# Mutating a minibinder against a Flavobacteriaceae RimK-type protein

The target is an ATP-grasp fold RimK-type domain-containing protein from Flavobacteriaceae: MNKKLLLFFLFTTSIGFSQQIEFGPNISYGFTNIANSRVTEGRAVIGDALWNINEGFSVLYYFGNPHQKGTNGIHFEFVNSKRGSKSESNSGSEYNFDSNSLNLNYRRAGSLGNNFGIYADLGFGYNILDNNNIYSGNIDELSAFKKVNTNLTIKTNEITFLFALGVDKLILKDNFVVFFELNGDAGITKINEGSGSYRTQSMGFSTGIRYIINVKKKELN

The starting binder has 63 residues: SGEKVTLTREQFNELNDLLKEYVRKNKGMELAEPDDVDLQGLTDAEFKKVFEEFKRRQAEKEQ

A model of the two together, with the target as the first chain:
Amino acid sequence: MNKKLLLFFLFTTSIGFSQQIEFGPNISYGFTNIANSRVTEGRAVIGDALWNINEGFSVLYYFGNPHQKGTNGIHFEFVNSKRGSKSESNSGSEYNFDSNSLNLNYRRAGSLGNNFGIYADLGFGYNILDNNNIYSGNIDELSAFKKVNTNLTIKTNEITFLFALGVDKLILKDNFVVFFELNGDAGITKINEGSGSYRTQSMGFSTGIRYIINVKKKELN
Amino acid sequence: SGEKVTLTREQFNELNDLLKEYVRKNKGMELAEPDDVDLQGLTDAEFKKVFEEFKRRQAEKEQ
Repeated sequence: MNKKLLLFFLFTTSIGFSQQIEFGPNISYGFTNIANSRVTEGRAVIGDALWNINEGFSVLYYFGNPHQKGTNGIHFEFVNSKRGSKSESNSGSEYNFDSNSLNLNYRRAGSLGNNFGIYADLGFGYNILDNNNIYSGNIDELSAFKKVNTNLTIKTNEITFLFALGVDKLILKDNFVVFFELNGDAGITKINEGSGSYRTQSMGFSTGIRYIINVKKKELN
Repeated sequence: SGEKVTLTREQFNELNDLLKEYVRKNKGMELAEPDDVDLQGLTDAEFKKVFEEFKRRQAEKEQ
């Protein structure tokens, strides 16, 4: 048997066992800050939490039924979010990067009974930082910040590590699922060029609804 | 002063480069690598002087 054909056969037969596809929007509320952004002299310091509402959309593929037994899944997510921090001084200055994130997670999920489930995600995100207004504040605060943060030349992208823990419930005759999730991320790559290491991070809560498609088991002919 | 400032990512980075250039040329760091230039020695007056030059350059780009 050709190796490519064998791999295709093994992949398709694995997909053919009890699988479930879900997709839908989500909304999140949480905070973001720039890690390792503090300066030792206590001048214009960033690092205070910036609180935001973010929007996302998920596509989720389960290799089984997570509300019947322990099941693995793959979770793709697109998020429009804000990342950055506030100044610790006057709280009027902000660093706010509009970003679009493409997230890929491995999920392990299982049943709690009564149509409830529990899950955990681990994954990686690719964040694209927009060229909109990223700083808003007064010139004196910008001056103080620039004097102590000279290596903060902002890049266009960032890779993050993602984690989440959540619960969900089947509703409407098992055609939909609603979920509540605690999640977070931490930059793996820095957002700055040169020396120094500045990374964004975030943590928050998400909720949403997904539509469920049960994939019919396929017999091999 | 209190002048309100908003900067895009590109403008923020361009200002940083312009500040480093000023320090290299005017503070005895002409041989330093760009990443080794620090801005701690800048006065507020010097910063504002560079910031006015930055604004002038932004206006020229819009012509």

The site on the target comprises a strand (I134 to N138), a short helical stretch (I139 to K147), the flanking loops around N131 and T153, and nearby Y95, G194 and S195. The binder pairs its own strand with the target's, sets its first helix against I134, K146 and I154, and reaches I139 to K147 with its second helix. Every mutation is in the binder, and each step is compared with the parent sequence, the best design up to that point. All structures here, and all gains and losses in binding, are computational estimates rather than measurements.

## Step 1: K4P and Q40K

K4, in the binder's strand, only grazes target G137. Q40, in a loop, makes a backbone hydrogen bond with target K147. On this prediction, the pair would make binding stronger, and it becomes the parent sequence.

P4 brushes G137 and N138, while K40 gives up the backbone bond and sits lightly against target E41 and K147. Binder V5 gains contact with N138 and N16 a hydrogen bond to K146, although F12 loses its backbone bond to that lysine. Proline may stiffen the start of the strand, and lysine may suit the acidic E41, but we cannot separate the two.

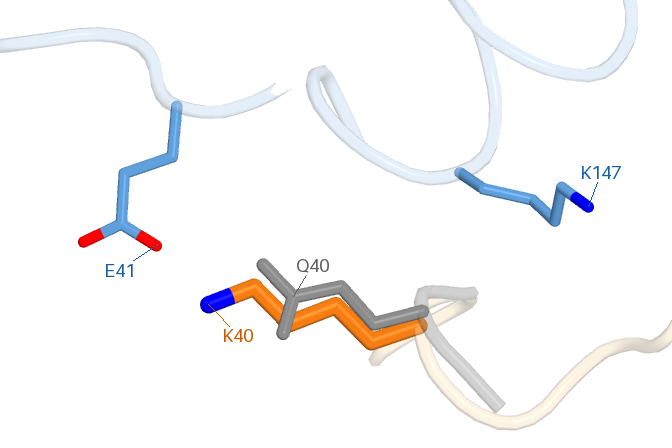
Q40K beside target E41 and K147, with the old side chain gray, the new one orange and target residues blue. Dashes in these pictures mark polar contacts in a single prediction; some don't hold up in repeat predictions, and the text doesn't count them.

## Step 2: P34L, D35Q and K48F

In the binder's loop, P34 skims target N151, and D35 bonds to N151 through its backbone and rests on G194. K48, in the second helix, lies against I139 and forms a salt bridge with D140. This variant is predicted to bind less tightly than the parent sequence, so it is dropped.

L34 has no lasting contact and Q35 only slight ones. F48 keeps I139 but cannot pair with D140. New contacts elsewhere, including a hydrogen bond from binder D36 to target S195, apparently fail to offset the lost charge pair and looser loop.

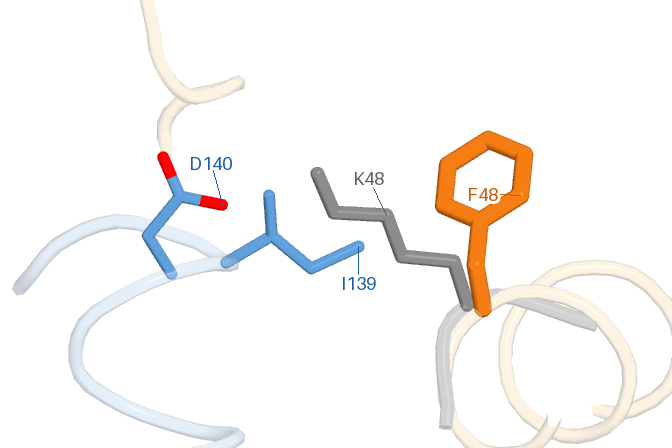
K48F with target I139 and D140.

## Step 3: F12Y, N16H and F51Y

In the first helix, F12 nestles among target Y95, I134, K146, L152 and I154, and N16 hydrogen-bonds to K146 and T153. F51, in the second helix, leans on I139. The model says these mutations strengthen the interface, and all three enter the parent sequence.

Y12 keeps most of the packing, trades L152 for Y135 and adds a hydrogen bond to Y95. H16 retains the K146 bond and lies against K146, N151 and T153, while Y51 stays on I139. Binder D35 also now engages target S195. A hydroxyl with a partner and a ring that covers more surface plausibly both help, though neither is tested alone.

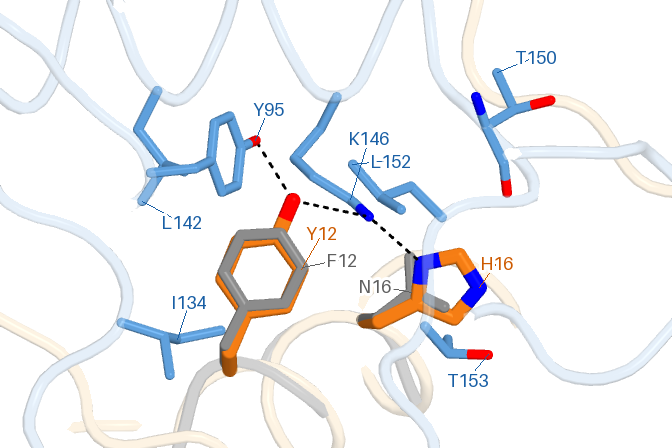
F12Y and N16H among target Y95, I134, K146, L152 and T153.

## Step 4: V5W and K48F

V5 pairs its backbone with target G137 and fits its side chain against Y135, N138 and I139. K48 holds I139 and D140. In silico, the two mutations should lower affinity sharply, and the parent sequence stays.

The variant cannot be placed reliably on the target, so there are no contacts to read. Tryptophan may be too bulky for valine's niche, and phenylalanine again removes the charge facing D140.

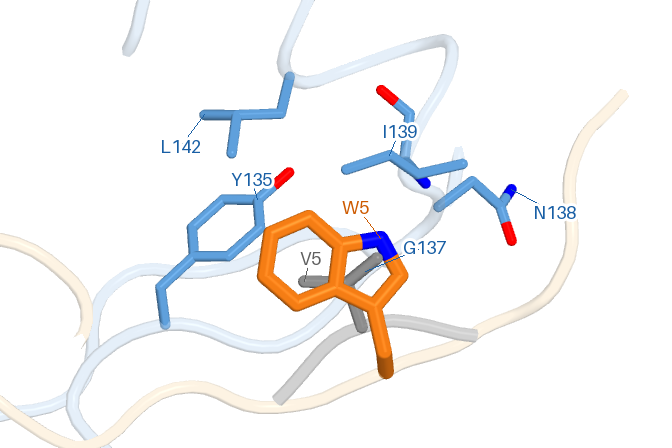
V5W near target Y135, G137, N138 and I139.

## Step 5: R9V and D38S

R9, at the start of the first helix, makes a backbone hydrogen bond to target N131 and lies along N131, I134 and I154. D38, in the loop, rests on T150. Predicted binding is much weaker, and neither mutation is kept.

V9 touches the same residues as arginine did, while S38 lets go of T150. Valine is shorter and less comfortable in a helix, which may matter, but the contacts alone do not explain so large a drop.

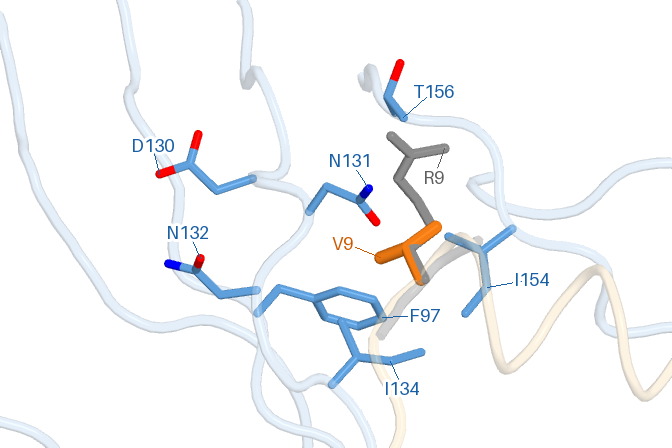
R9V with target N131, I134 and I154.

## Step 6: K40A and F47M

K40 is only lightly in touch with target E41 and K147, whereas F47, in the second helix, sits against I139, L142, S143 and K146. The variant is expected to bind far less tightly than the parent sequence and is set aside.

No dependable complex emerges. I suspect F47M more, since a flexible chain replaces a broad, rigid ring at a well-packed position, but K40A could contribute.

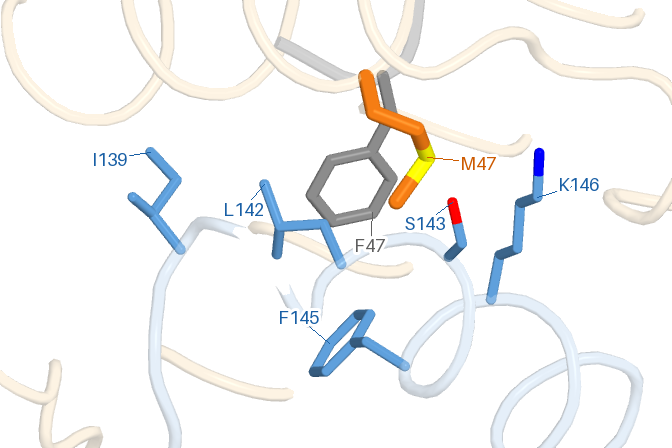
F47M against target I139, L142, S143 and K146.

## Step 7: T8Q, E10D and M29Q

T8 contacts target N131 and N132. E10 touches N131 and bonds to it through the backbone, while M29 has no regular partner on the target. The model says this set weakens the interface, so the parent sequence stands.

Q8 and D10 preserve the local contacts, D10 adds a hydrogen bond to N131, and Q29 stays clear. The losses lie farther off: binder H16 leaves N151, and K20 and D35 lose their bonds to the backbones of target T150 and S195. The binder may be seated slightly differently.

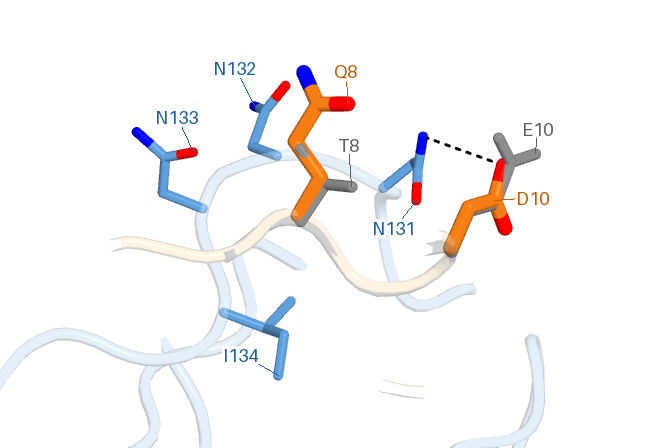
T8Q and E10D beside target N131, N132 and N133.

## Step 8: V5A, E10N and K40W

V5 lies against target Y135, N138 and I139, E10 meets N131, and K40 brushes E41 and K147. In silico, these mutations should cut affinity substantially, and they are discarded.

A5 keeps the backbone pairing with G137 but loses the side-chain packing. N10 behaves like glutamate, and W40 merely grazes K147. Binder K20 and D35 again lose their hydrogen bonds. Alanine probably leaves a gap, suggesting that strand pairing needs hydrophobic support here.

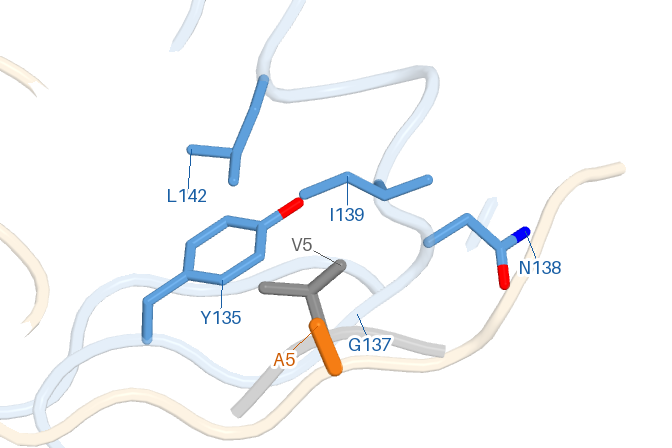
V5A with target Y135, G137, N138 and I139.

## Step 9: R9L, D44N and Y51M

R9 runs along target N131, I134 and I154. In the second helix, D44 hydrogen-bonds to S143 and forms a salt bridge with K147, and Y51 covers I139. On this prediction, binding would be far weaker, so the parent sequence is unchanged.

The binding mode is too uncertain to interpret. Asparagine cannot supply the charge for K147, methionine lacks the ring, and leucine lacks arginine's reach and polar tip. Any of these could be responsible.

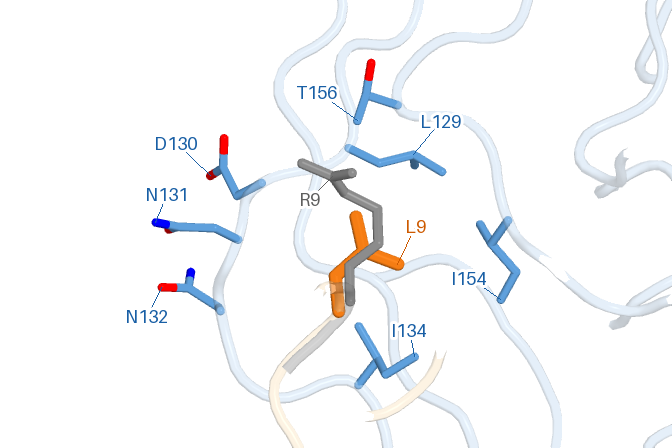
R9L near target N131, I134 and I154.

## Step 10: E3D, T8I and R9Y

E3 makes a backbone hydrogen bond with target I139, T8 touches N131 and N132, and R9 spans N131, I134 and I154. This variant should, by computation, bind much less tightly than the parent sequence, and it is not retained.

Again the model finds no convincing placement. Isoleucine puts a nonpolar group beside the target's asparagines, and tyrosine may fit poorly where flexible arginine lay, but both ideas are conjecture.

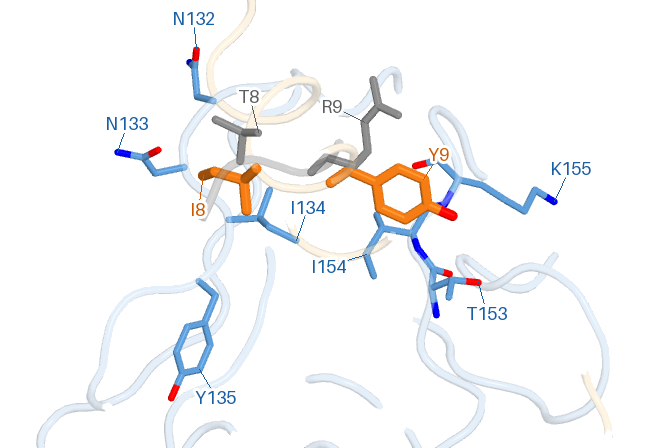
R9Y and T8I, laid onto the earlier design's pose, near target N132, N133, I134 and I154.

## Step 11: D35S and K40W

D35 rests on target G194 and S195 and hydrogen-bonds to the S195 backbone. K40 skims E41 and K147. The model says the pair weakens the interface, and we keep the parent sequence.

S35 loses the bond and only brushes N151 and G194, while W40 makes glancing contact with K147 and T150. Binder R9 gains a backbone bond with target N132. As with glutamine in step 2, replacing aspartate seems to loosen this loop's hold, and tryptophan finds little to bury itself against.

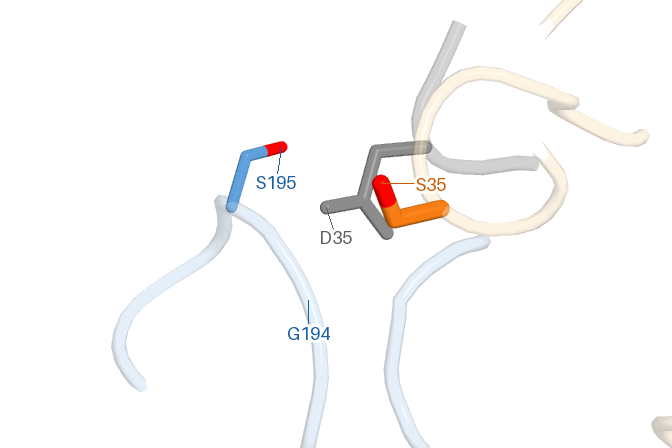
D35S beside target G194 and S195.

## Step 12: L7M and L19E

L7 makes backbone hydrogen bonds with target I134 and Y135, and L19, in the first helix, lies against K146. In silico, affinity should fall steeply, so neither mutation goes forward.

M7 keeps the pairing and reaches L142, and E19 adds a salt bridge with K146. However, binder V5 loses N138, D44 its bond to S143, and F47 its contact with L142. Methionine may displace its neighbours, or a charge at position 19 may cost more in lost hydration than the bridge repays.

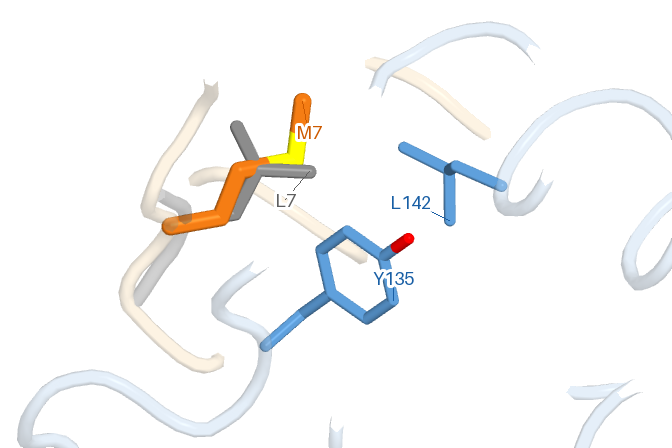
L7M with target Y135 and L142.

## Step 13: G2Y and Y12F

G2 is in faint contact with target N138 and D140. Y12 hydrogen-bonds to Y95 and sits among Y95, I134, Y135, K146 and I154. The pair is predicted to make binding much weaker and is dropped.

Y2 only grazes N138. F12 keeps the packing and adds F145 and a backbone bond to K146, but loses the hydrogen bond to Y95. That fits a useful role for the hydroxyl, although losing glycine's flexibility could also hurt.

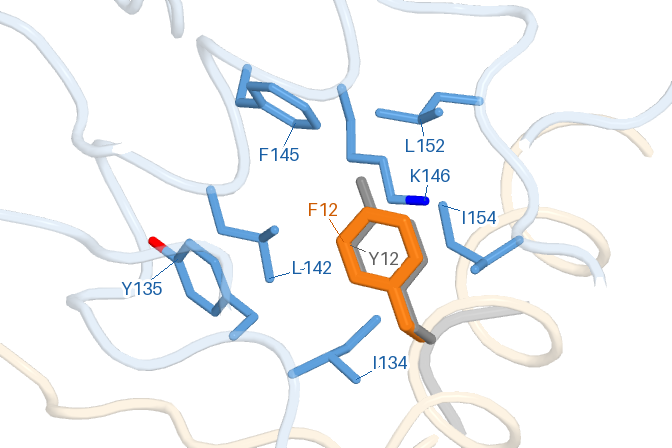
Y12F among target I134, Y135, F145, K146 and I154.

## Step 14: E3F, V5H and K40R

E3 and V5 pair their backbones with target I139 and G137, V5 also contacts Y135, N138 and I139, and K40 lies near E41 and K147. The variant is expected to bind far less tightly than the parent sequence, which remains in place.

F3 detaches from the target. H5 keeps G137 and I139 but loses Y135 and N138, and R40 brushes K147 and T150. Binder K20 and D35 lose their hydrogen bonds too. The end of the strand probably frays, with histidine a poor match for valine's niche.

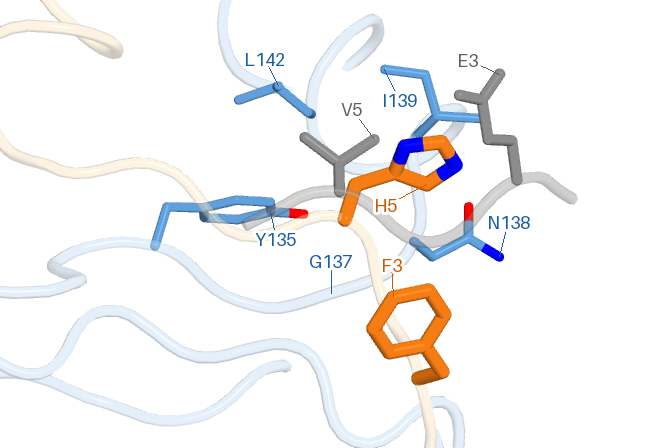
V5H and E3F near target Y135, G137, N138 and I139.

## Step 15: T6Q, Y12E and K48I

T6 touches target N133, Y12 fills the pocket beside Y95, and K48 meets I139 and D140. The model says these mutations greatly weaken the interface, and they are left behind.

Q6 keeps N133, and I48 keeps I139 without the D140 salt bridge. E12 still bonds to Y95 and pairs with K146, but loses packing against Y135, K146 and I154. Polar bonds seem a poor substitute for a ring in this largely hydrophobic pocket, though position 48 may share the blame.

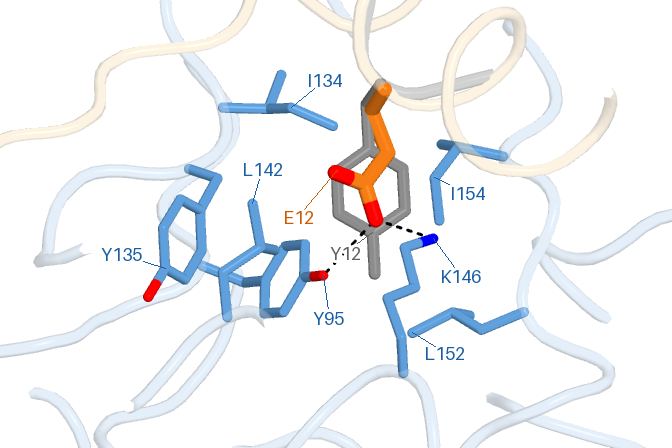
Y12E among target Y95, I134, Y135, K146 and I154.

## Step 16: V5W, N13V and L42E

V5 sits against target Y135, N138 and I139. N13 hydrogen-bonds to the backbone of I154, and L42 uses its own backbone to bond to K147. In silico, this combination should lower affinity markedly, and it is not adopted.

As with the earlier V5W variant, no trustworthy complex forms, which points to crowding by tryptophan. Valine also cannot make asparagine's side-chain bond, and glutamate may unsettle the loop at position 42.

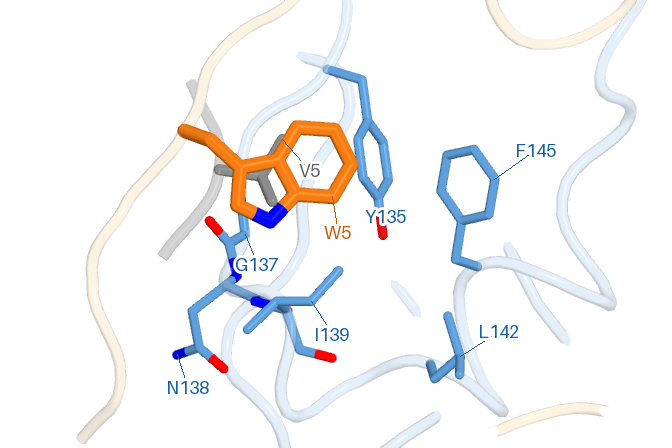
V5W with target Y135, G137, N138 and I139.

## The final design

The best design comes from step 3 and carries K4P, F12Y, N16H, Q40K and F51Y: SGEPVTLTREQYNELHDLLKEYVRKNKGMELAEPDDVDLKGLTDAEFKKVYEEFKRRQAEKEQ

It is predicted to bind far better than the starting binder, with a confidently modelled interface.

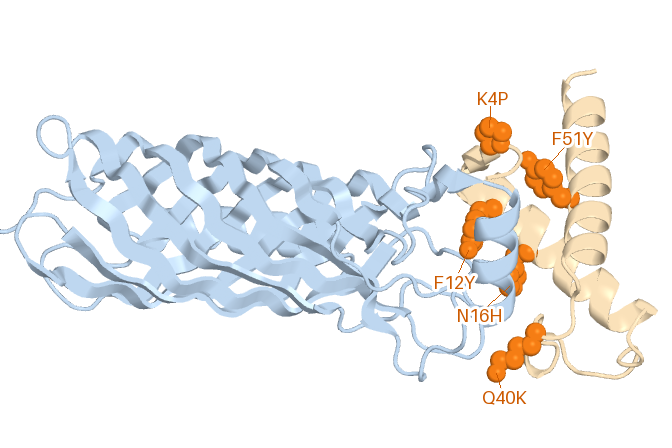
The final complex, with the target pale blue, the binder pale orange and side chains that differ from the start as orange spheres.

## What this target wants

Mutations always came in groups, so each positional preference is an inference. The predictions favor a binder strand whose residues 3, 5 and 7 pair with the target backbone between I134 and I139, with a compact hydrophobic valine at position 5. Variants with smaller or bulkier residues there all fare badly.

In the first helix, they favor arginine at 9 along target I134 and I154, and tyrosine at 12, which both fills the pocket and bonds to Y95. Asparagine at 13 suits the I154 backbone, and histidine at 16 and leucine at 19 suit K146. In the loop, aspartate at 35 holds target G194 and S195. The second helix does best with aromatic rings at 47 and 51 over I139, with D44 opposite target K147 and K48 opposite target D140.

The predictions argue against removing those charge pairs, swapping well-packed hydrophobic residues for acidic ones, or adding large rings at lightly engaged positions such as 2, 3 and 40. A new hydrogen bond or salt bridge is not enough on its own, since several variants gain one and are still predicted to bind more weakly.